# Substitutions in a nanobody modelled against a bacterial DNA repair methyltransferase

The starting design is a 121-residue nanobody that sits, mainly through CDR3, on a strand, a loop and a neighbouring helix of a bacterial methylated-DNA--protein-cysteine methyltransferase. All structures and binding outcomes here are computed, not measured.

Target sequence: MKPTTHRVKATVLSPLGPLLLAATPSGLSGVWFMDQRHLPAEREVQDWTPVRDNAILNTAADQLTAFFAHRLNRFDLPLDLSAGTAFQSSVWRALLDIPFGQTRSYGELARAIGKPAAVRAVGAAIGRNPLGIVVPCHRVIGAQGALTGYAGGLDRKAALLRLEGALIDKAHQSQGQTTSTGHPAAQPLPAH

Starting nanobody: QVQLQESGGGLVQPGGSLRLSCAASGRIDSDYFMSWFRQAPGKEREFVATAQWSSGSTFYADSVQGRFTVSRDNAKNTVYLQMNSLKPEDTAVYYCAIGLLFRPIDSAAYWGQGTQVTVSS

The predicted pose of the binder on its target:
Amino acid sequence: MKPTTHRVKATVLSPLGPLLLAATPSGLSGVWFMDQRHLPAEREVQDWTPVRDNAILNTAADQLTAFFAHRLNRFDLPLDLSAGTAFQSSVWRALLDIPFGQTRSYGELARAIGKPAAVRAVGAAIGRNPLGIVVPCHRVIGAQGALTGYAGGLDRKAALLRLEGALIDKAHQSQGQTTSTGHPAAQPLPAH
Amino acid sequence: QVQLQESGGGLVQPGGSLRLSCAASGRIDSDYFMSWFRQAPGKEREFVATAQWSSGSTFYADSVQGRFTVSRDNAKNTVYLQMNSLKPEDTAVYYCAIGLLFRPIDSAAYWGQGTQVTVSS
Repeated sequence: MKPTTHRVKATVLSPLGPLLLAATPSGLSGVWFMDQRHLPAEREVQDWTPVRDNAILNTAADQLTAFFAHRLNRFDLPLDLSAGTAFQSSVWRALLDIPFGQTRSYGELARAIGKPAAVRAVGAAIGRNPLGIVVPCHRVIGAQGALTGYAGGLDRKAALLRLEGALIDKAHQSQGQTTSTGHPAAQPLPAH
Repeated sequence: QVQLQESGGGLVQPGGSLRLSCAASGRIDSDYFMSWFRQAPGKEREFVATAQWSSGSTFYADSVQGRFTVSRDNAKNTVYLQMNSLKPEDTAVYYCAIGLLFRPIDSAAYWGQGTQVTVSS
């Protein structure tokens, strides 16, 4: 008999595009951009219960609103990371230790979980992060400052890093300074 | 309290264009999205496109991407939907709505009364 975990869902709007939010009784279990890579399977999502009012999703909505308004630097709500493997969960929990406005390399993260030889596997686990924004995989960049990848697209990764004042380029690193002005970049309206 | 008035609907041949307008009375806060929804006969209301009021950021449903464009005029408190390359399946009542960020998309705080778009030969 398969265990049943009740998941609720809601589609919401964000400054970076529509999101699918999901929760279990244990906490927030999903934040996905609707057009990102590595979305949960459609047949799985069909079984989740749509809600208009849920305590966990409401808390996430309040904190996401505050985050994009520059009024919140740290998410503080229950997270349910139990759908991942033990390795994935260890990577995702290590991401939570990267402070707002800072970045880490993939190698630094591999060392932080005690697996310095597992850089490629760490990158794969980061790409499968089920809680975009809230579990801050956007804060992991290449050793030379390259953004490299993001399941939601590099434009969104850059926007999140700019919001946090953490978008660093080679000129800023050679000067030893970081850009301190973080605020979400508005996407321009499409031409025509 | 905000009131929304859509206009610009009508009858058009396939391949044609229409421009919808949605004028808002009252203050629109920076946290609001102005969105377009549509409802065809016998179907549930579906999301079409949105613009964030403060930033002008836009997002589109896959079915209209590349054919529809949202824009805004903050001085007139108005959002526009330019619909090009119209198809019979675009036939619907089009609604303007105002909702809050990060709240369920179908829980908009304010809805307009709708404007009919009919695409038929």

Numbering is sequential along each chain and follows no antibody scheme. In CDR3, binder F102 and I105 form backbone hydrogen bonds with target L13 and T11, while binder R103 and D106 form salt bridges with target D62 and R52. CDR1 and CDR2 add nonpolar contacts with target L13 and P18. Each candidate is built on, and compared with, the current lead, initially this design.

## 1. F59G and R103H

Binder F59 in CDR2 rests on target P18, and binder R103 touches target A61 and pairs with D62. With both replaced, predicted binding is much weaker. Neither new residue holds a steady contact, the pose shifts, and binder D106 loses its salt bridge. Lost aromatic packing and lost charge pairing may both contribute.

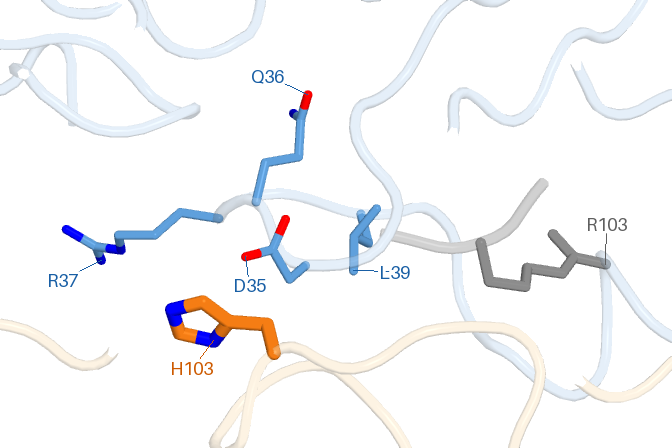
R103H near target D35, Q36, R37 and L39, with the old binder overlaid on the new pose (old side chain gray, new orange, target blue). Here and below, any dashes link polar atoms that lie close in one sampled model; only those that persist from model to model count as bonds in the text.

## 2. I105T

Binder I105 packs against target T11 and L13, alongside its backbone bond. Threonine here greatly weakens predicted binding, and no reliable pose emerges. It keeps the branched shape but is smaller and more polar, suggesting that this site needs isoleucine's nonpolar fit.

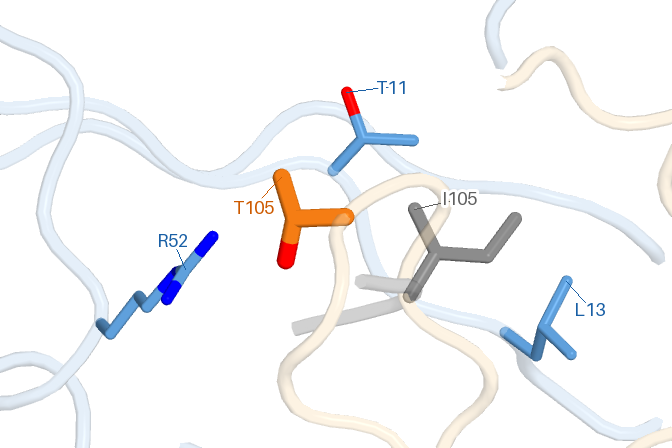
I105T overlaid on the earlier pose, with target T11, L13 and R52.

## 3. F102M and P104I

Binder F102 lies among target S14, P15, L19, A61, L64, T65 and F68, while binder P104 touches target A10 and R52. Predicted binding falls sharply, and the model cannot place the nanobody with confidence. Both replacements are hydrophobic, so altered loop shape is a possible cause, but their effects cannot be separated.

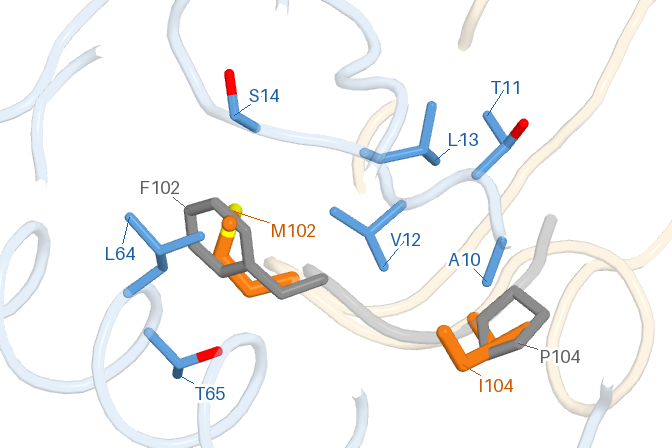
F102M and P104I beside target A10 to S14, L64 and T65.

## 4. F33W and I105R

Binder F33 in CDR1 and I105 in CDR3 both contact target L13. The candidate is predicted to bind far more weakly and has no dependable pose. A larger ring and a long charged side chain may each fit poorly around this leucine.

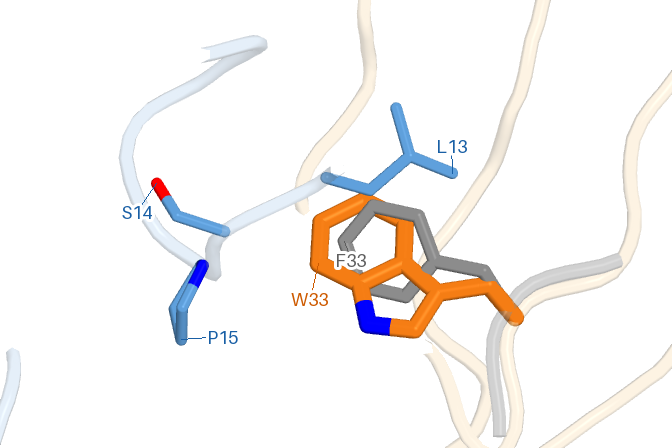
F33W overlaid on the earlier pose, with target L13, S14 and P15.

## 5. G56L and D106L

Binder G56 in CDR2 has no steady target contact, whereas binder D106 pairs with target R52. With leucine at both positions, predicted binding is weaker. In a shifted pose, binder L56 still makes no stable contact and L106 only grazes the arginine. Giving up a salt bridge for little packing is the likely cost.

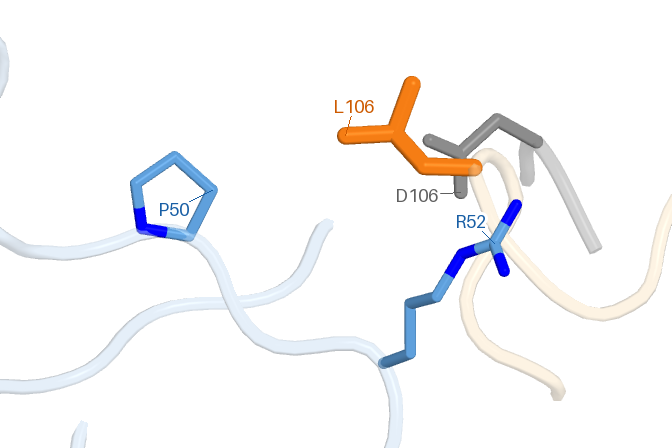
D106L beside target P50 and R52.

## 6. S57D and P104Y

Binder S57 in CDR2 brushes target P15, A186 and Q187, and binder P104 rests on target A10 and R52. Predicted binding is stronger, and this candidate becomes the current lead.

Binder Y104 keeps the proline's partners, adds target V12 and V51, and hydrogen-bonds to N58. The pose shifts, bringing binder framework residue F47 onto target G17 and binder E44 near the like-charged target E42. Tyrosine's reach and hydrogen bonding offer a plausible explanation, since binder D57 has no steady contact, but neither substitution is tested alone.

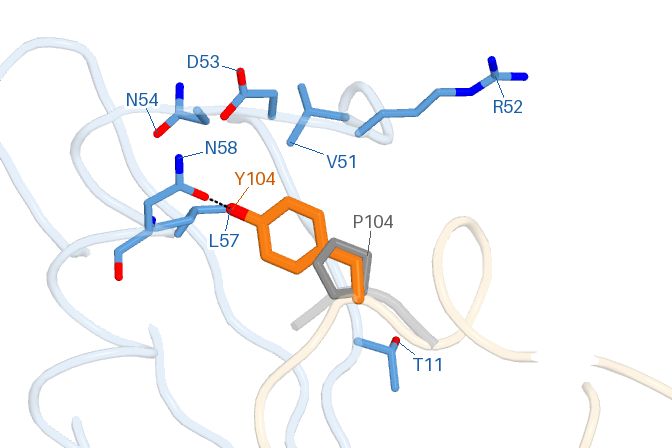
P104Y among target T11, V51, R52, D53, N54, L57 and N58.

## 7. Q52F

Binder Q52 in CDR2 has no steady target contact in the current lead. Phenylalanine makes predicted binding much weaker. The ring reaches target P15, but the pose moves. The contacts do not explain the loss, although the added bulk may unseat the nanobody.

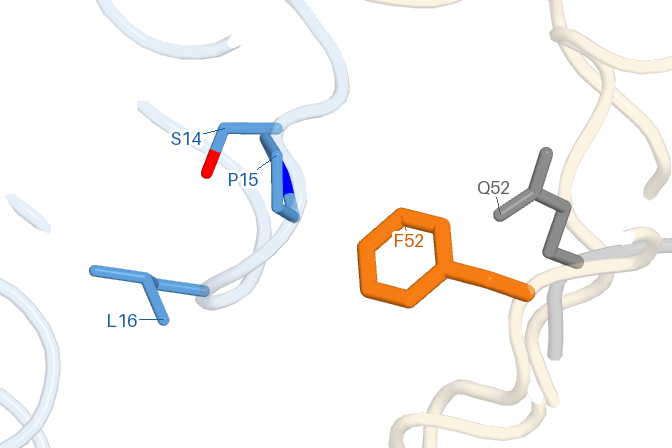
Q52F beside target S14, P15 and L16.

## 8. L101G and R103S

Binder L101 covers target L13, S14 and P15, while binder R103 now only skims target T11, V12 and L13. The pair strengthens predicted binding and joins S57D and P104Y in the current lead.

Binder G101 makes only glancing contacts, but S103 gains a backbone hydrogen bond with target L13. Binder F33 reaches target S14, framework F37 meets target L13, and binder D31 forms a salt bridge with target R71. Like-charge approaches to target E42 and D155 disappear. Together, the smaller side chains probably let the nanobody settle more closely.

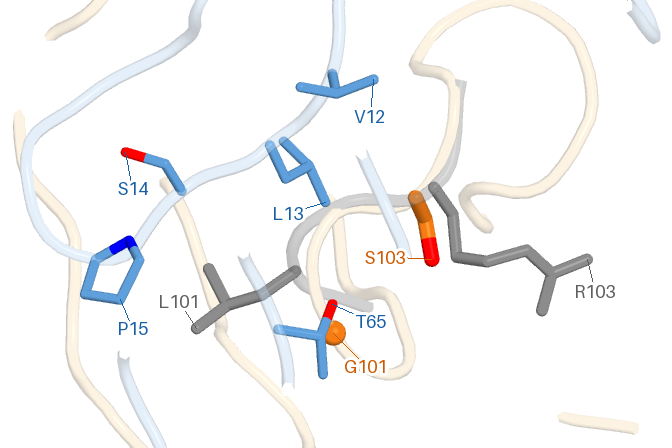
L101G and R103S with target V12, L13, S14, P15 and T65.

## 9. D57Y and I105T

Binder D57 lacks a steady partner, and binder I105 now packs against target T11, V12 and L13. Predicted binding drops steeply, with no trustworthy pose. I105T was damaging alone in candidate 2 and could account for this, leaving the tyrosine's effect unknown.

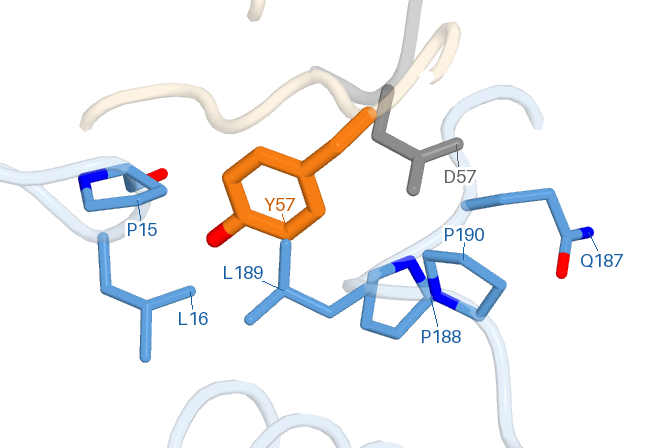
D57Y overlaid on the earlier pose, with target P15, L16 and Q187 to P190.

## 10. F102W and I105G

Binder F102 fills the hollow between the target's V12 to L19 stretch and the helix bearing L64, T65 and F68. Binder I105 lies along target T11 to L13. Far weaker predicted binding follows, and the pose is unresolved. Tryptophan may overfill the hollow, while glycine removes the side chain that packs on the strand.

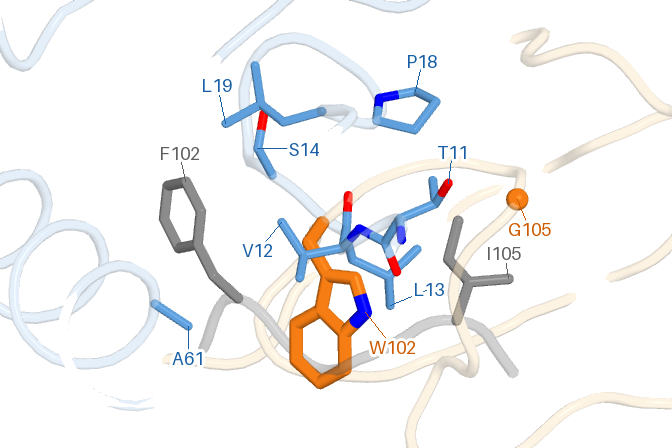
F102W and I105G overlaid on the earlier pose, with target T11 to S14, P18, L19 and A61.

## 11. F59N and S103D

Binder F59 now lies against target L16, D155 and R156, and binder S103 bonds to the backbone of target L13. This candidate's predicted binding is much weaker, and its placement is uncertain. Asparagine gives up the aromatic surface and aspartate puts a charge near a nonpolar patch, either of which could be responsible.

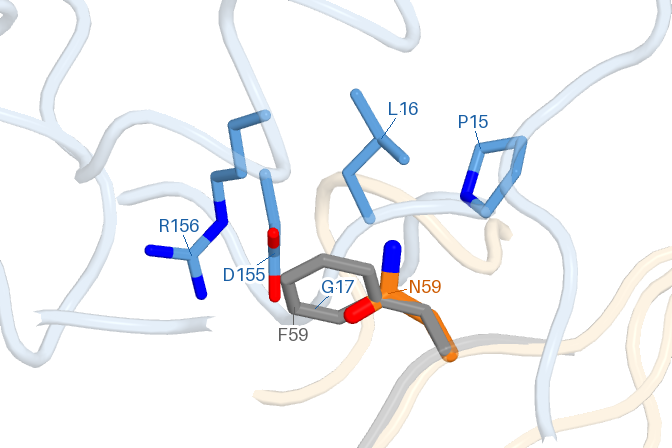
F59N overlaid on the earlier pose, with target P15, L16, G17, D155 and R156.

## 12. D57K

This substitution reverses the charge of binder D57, which has no steady target contact. Predicted binding weakens greatly. The lysine lies near target R156, the pose shifts, and both the salt bridge to target R71 and binder F37's contact with target L13 are lost. Repulsion between the positive side chains is the likely cause.

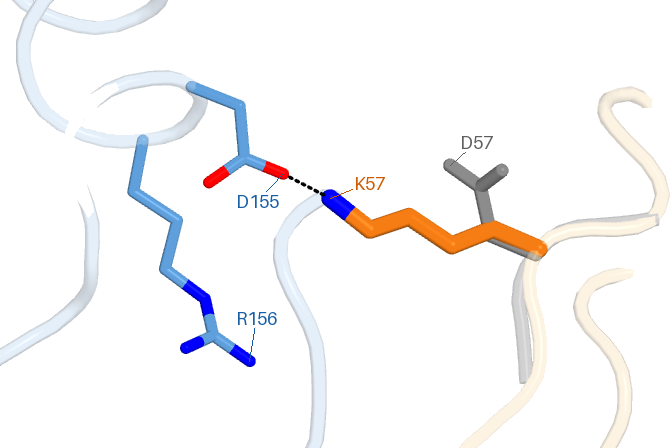
D57K near target D155 and R156, with the old binder overlaid on the new pose.

## 13. F102G

Binder F102 packs broadly between the target's loop and helix, and its backbone hydrogen-bonds to target T65. Removing its side chain gives stronger predicted binding, so F102G is carried into the current lead.

Binder G102 forms a backbone hydrogen bond with target L13. Binder G101 now bonds to target T65, L100 packs on that threonine, and binder T50 bonds to the backbone of target P15. Some packing on target V12 and R52 is lost. In this already trimmed loop, glycine appears to allow a closer backbone fit that outweighs the missing ring.

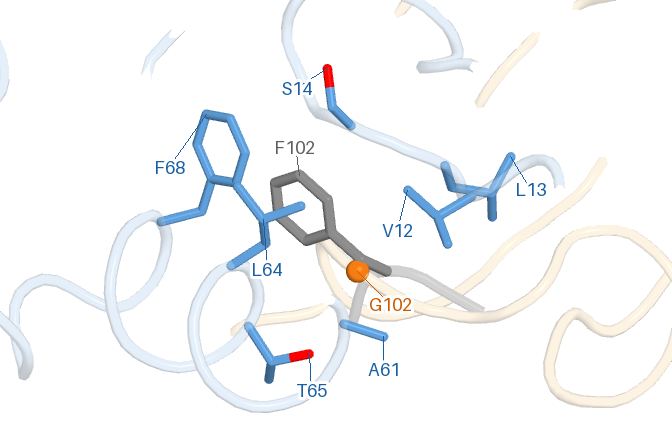
F102G with target V12, L13, S14, A61, L64, T65 and F68.

## 14. F33Y and G102W

Binder F33 spans target L13, S14 and P15, and binder G102 bonds to the L13 backbone. Predicted binding is far weaker, and the model settles on no pose. Tryptophan probably obstructs the close approach of CDR3, although the added hydroxyl at position 33 may also interfere.

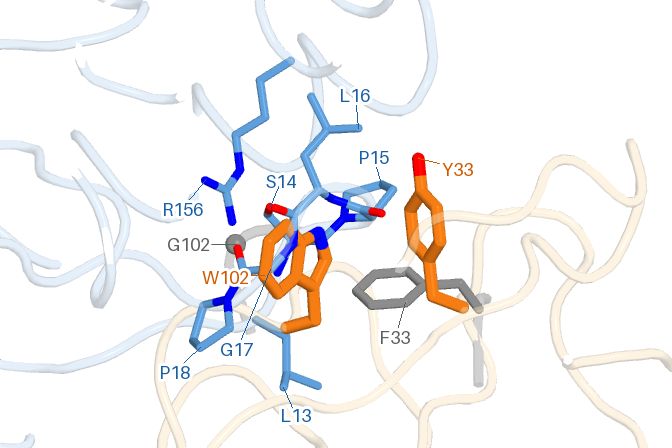
G102W and F33Y overlaid on the earlier pose, with target L13 to P18 and R156.

## 15. G102L and S107Y

Binder G102 meets target L13 through its backbone, and binder S107 in CDR3 makes only light contact with target R52. The result is a large loss of predicted binding.

Binder L102 reoccupies the hollow at target V12, S14, L64, T65 and F68, and Y107 packs on target R52. However, the contacts that binder T50, L100 and G101 gained in candidate 13 vanish. This reversal points to bulk at position 102, though the tyrosine may share responsibility.

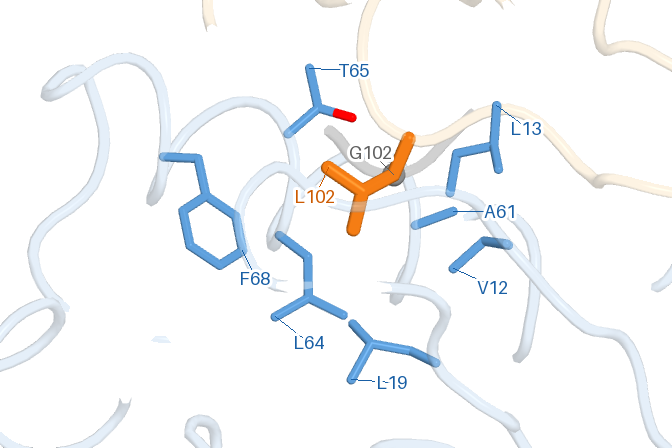
G102L with target V12, L13, L19, A61, L64, T65 and F68.

## 16. F59D and I105F

Binder F59 contacts target L16, D155 and R156, while binder I105 holds target T11 and L13. Predicted binding is much weaker, with no credible pose. Aspartate removes a ring and may repel target D155, and phenylalanine may be too large for the isoleucine's place.

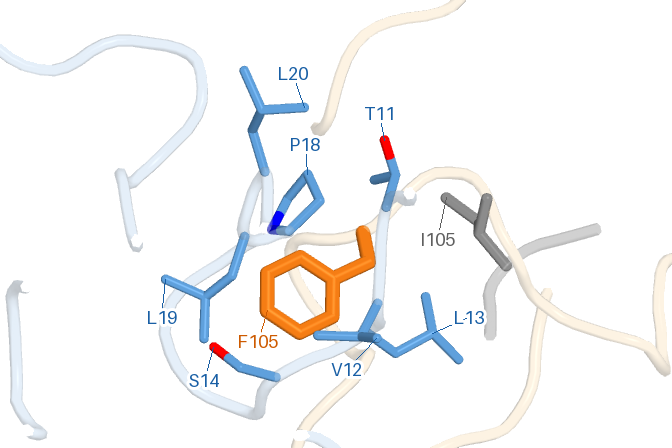
I105F overlaid on the earlier pose, with target T11 to S14 and P18 to L20.

## The best design

Candidate 13 is the best overall, carrying S57D, L101G, F102G, R103S and P104Y. Its predicted binding is much stronger than that of the starting design, and its interface is modelled with confidence.

Final nanobody: QVQLQESGGGLVQPGGSLRLSCAASGRIDSDYFMSWFRQAPGKEREFVATAQWSSGDTFYADSVQGRFTVSRDNAKNTVYLQMNSLKPEDTAVYYCAIGLGGSYIDSAAYWGQGTQVTVSS

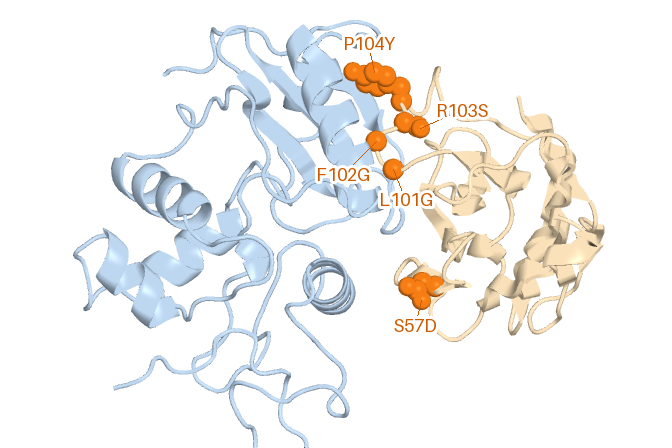
The final complex, with the target pale blue, the binder pale orange and side chains that differ from the start as orange spheres.

## What the target wants from a binder

The predictions favor a CDR3 that lies close against the target and hydrogen-bonds through its backbone. Small residues at binder positions 101 to 103 (glycine, glycine and serine) bond to target T65 and L13. Larger residues flank them: binder L100 packs on target T65, Y104 combines packing on target A10, V12 and A61 with hydrogen bonds to L57 and N58, and I105 anchors target T11 and L13. Every candidate replacing I105 is predicted to bind far more weakly, although only threonine is tested alone.

Around this loop, the predictions favor keeping phenylalanine at binder positions 33, 37, 47 and 59, covering target L13 to P18 and reaching D155 and R156. Binder T50 supplies a hydrogen bond to target P15, and acidic binder D31 pairs with target R71.

They disfavor a positive charge at binder position 57 near target R156, a bulky ring at binder position 52, and a large side chain at 102 once its neighbours are small. Here, added side-chain packing can lower predicted binding when it comes at the expense of the backbone's fit.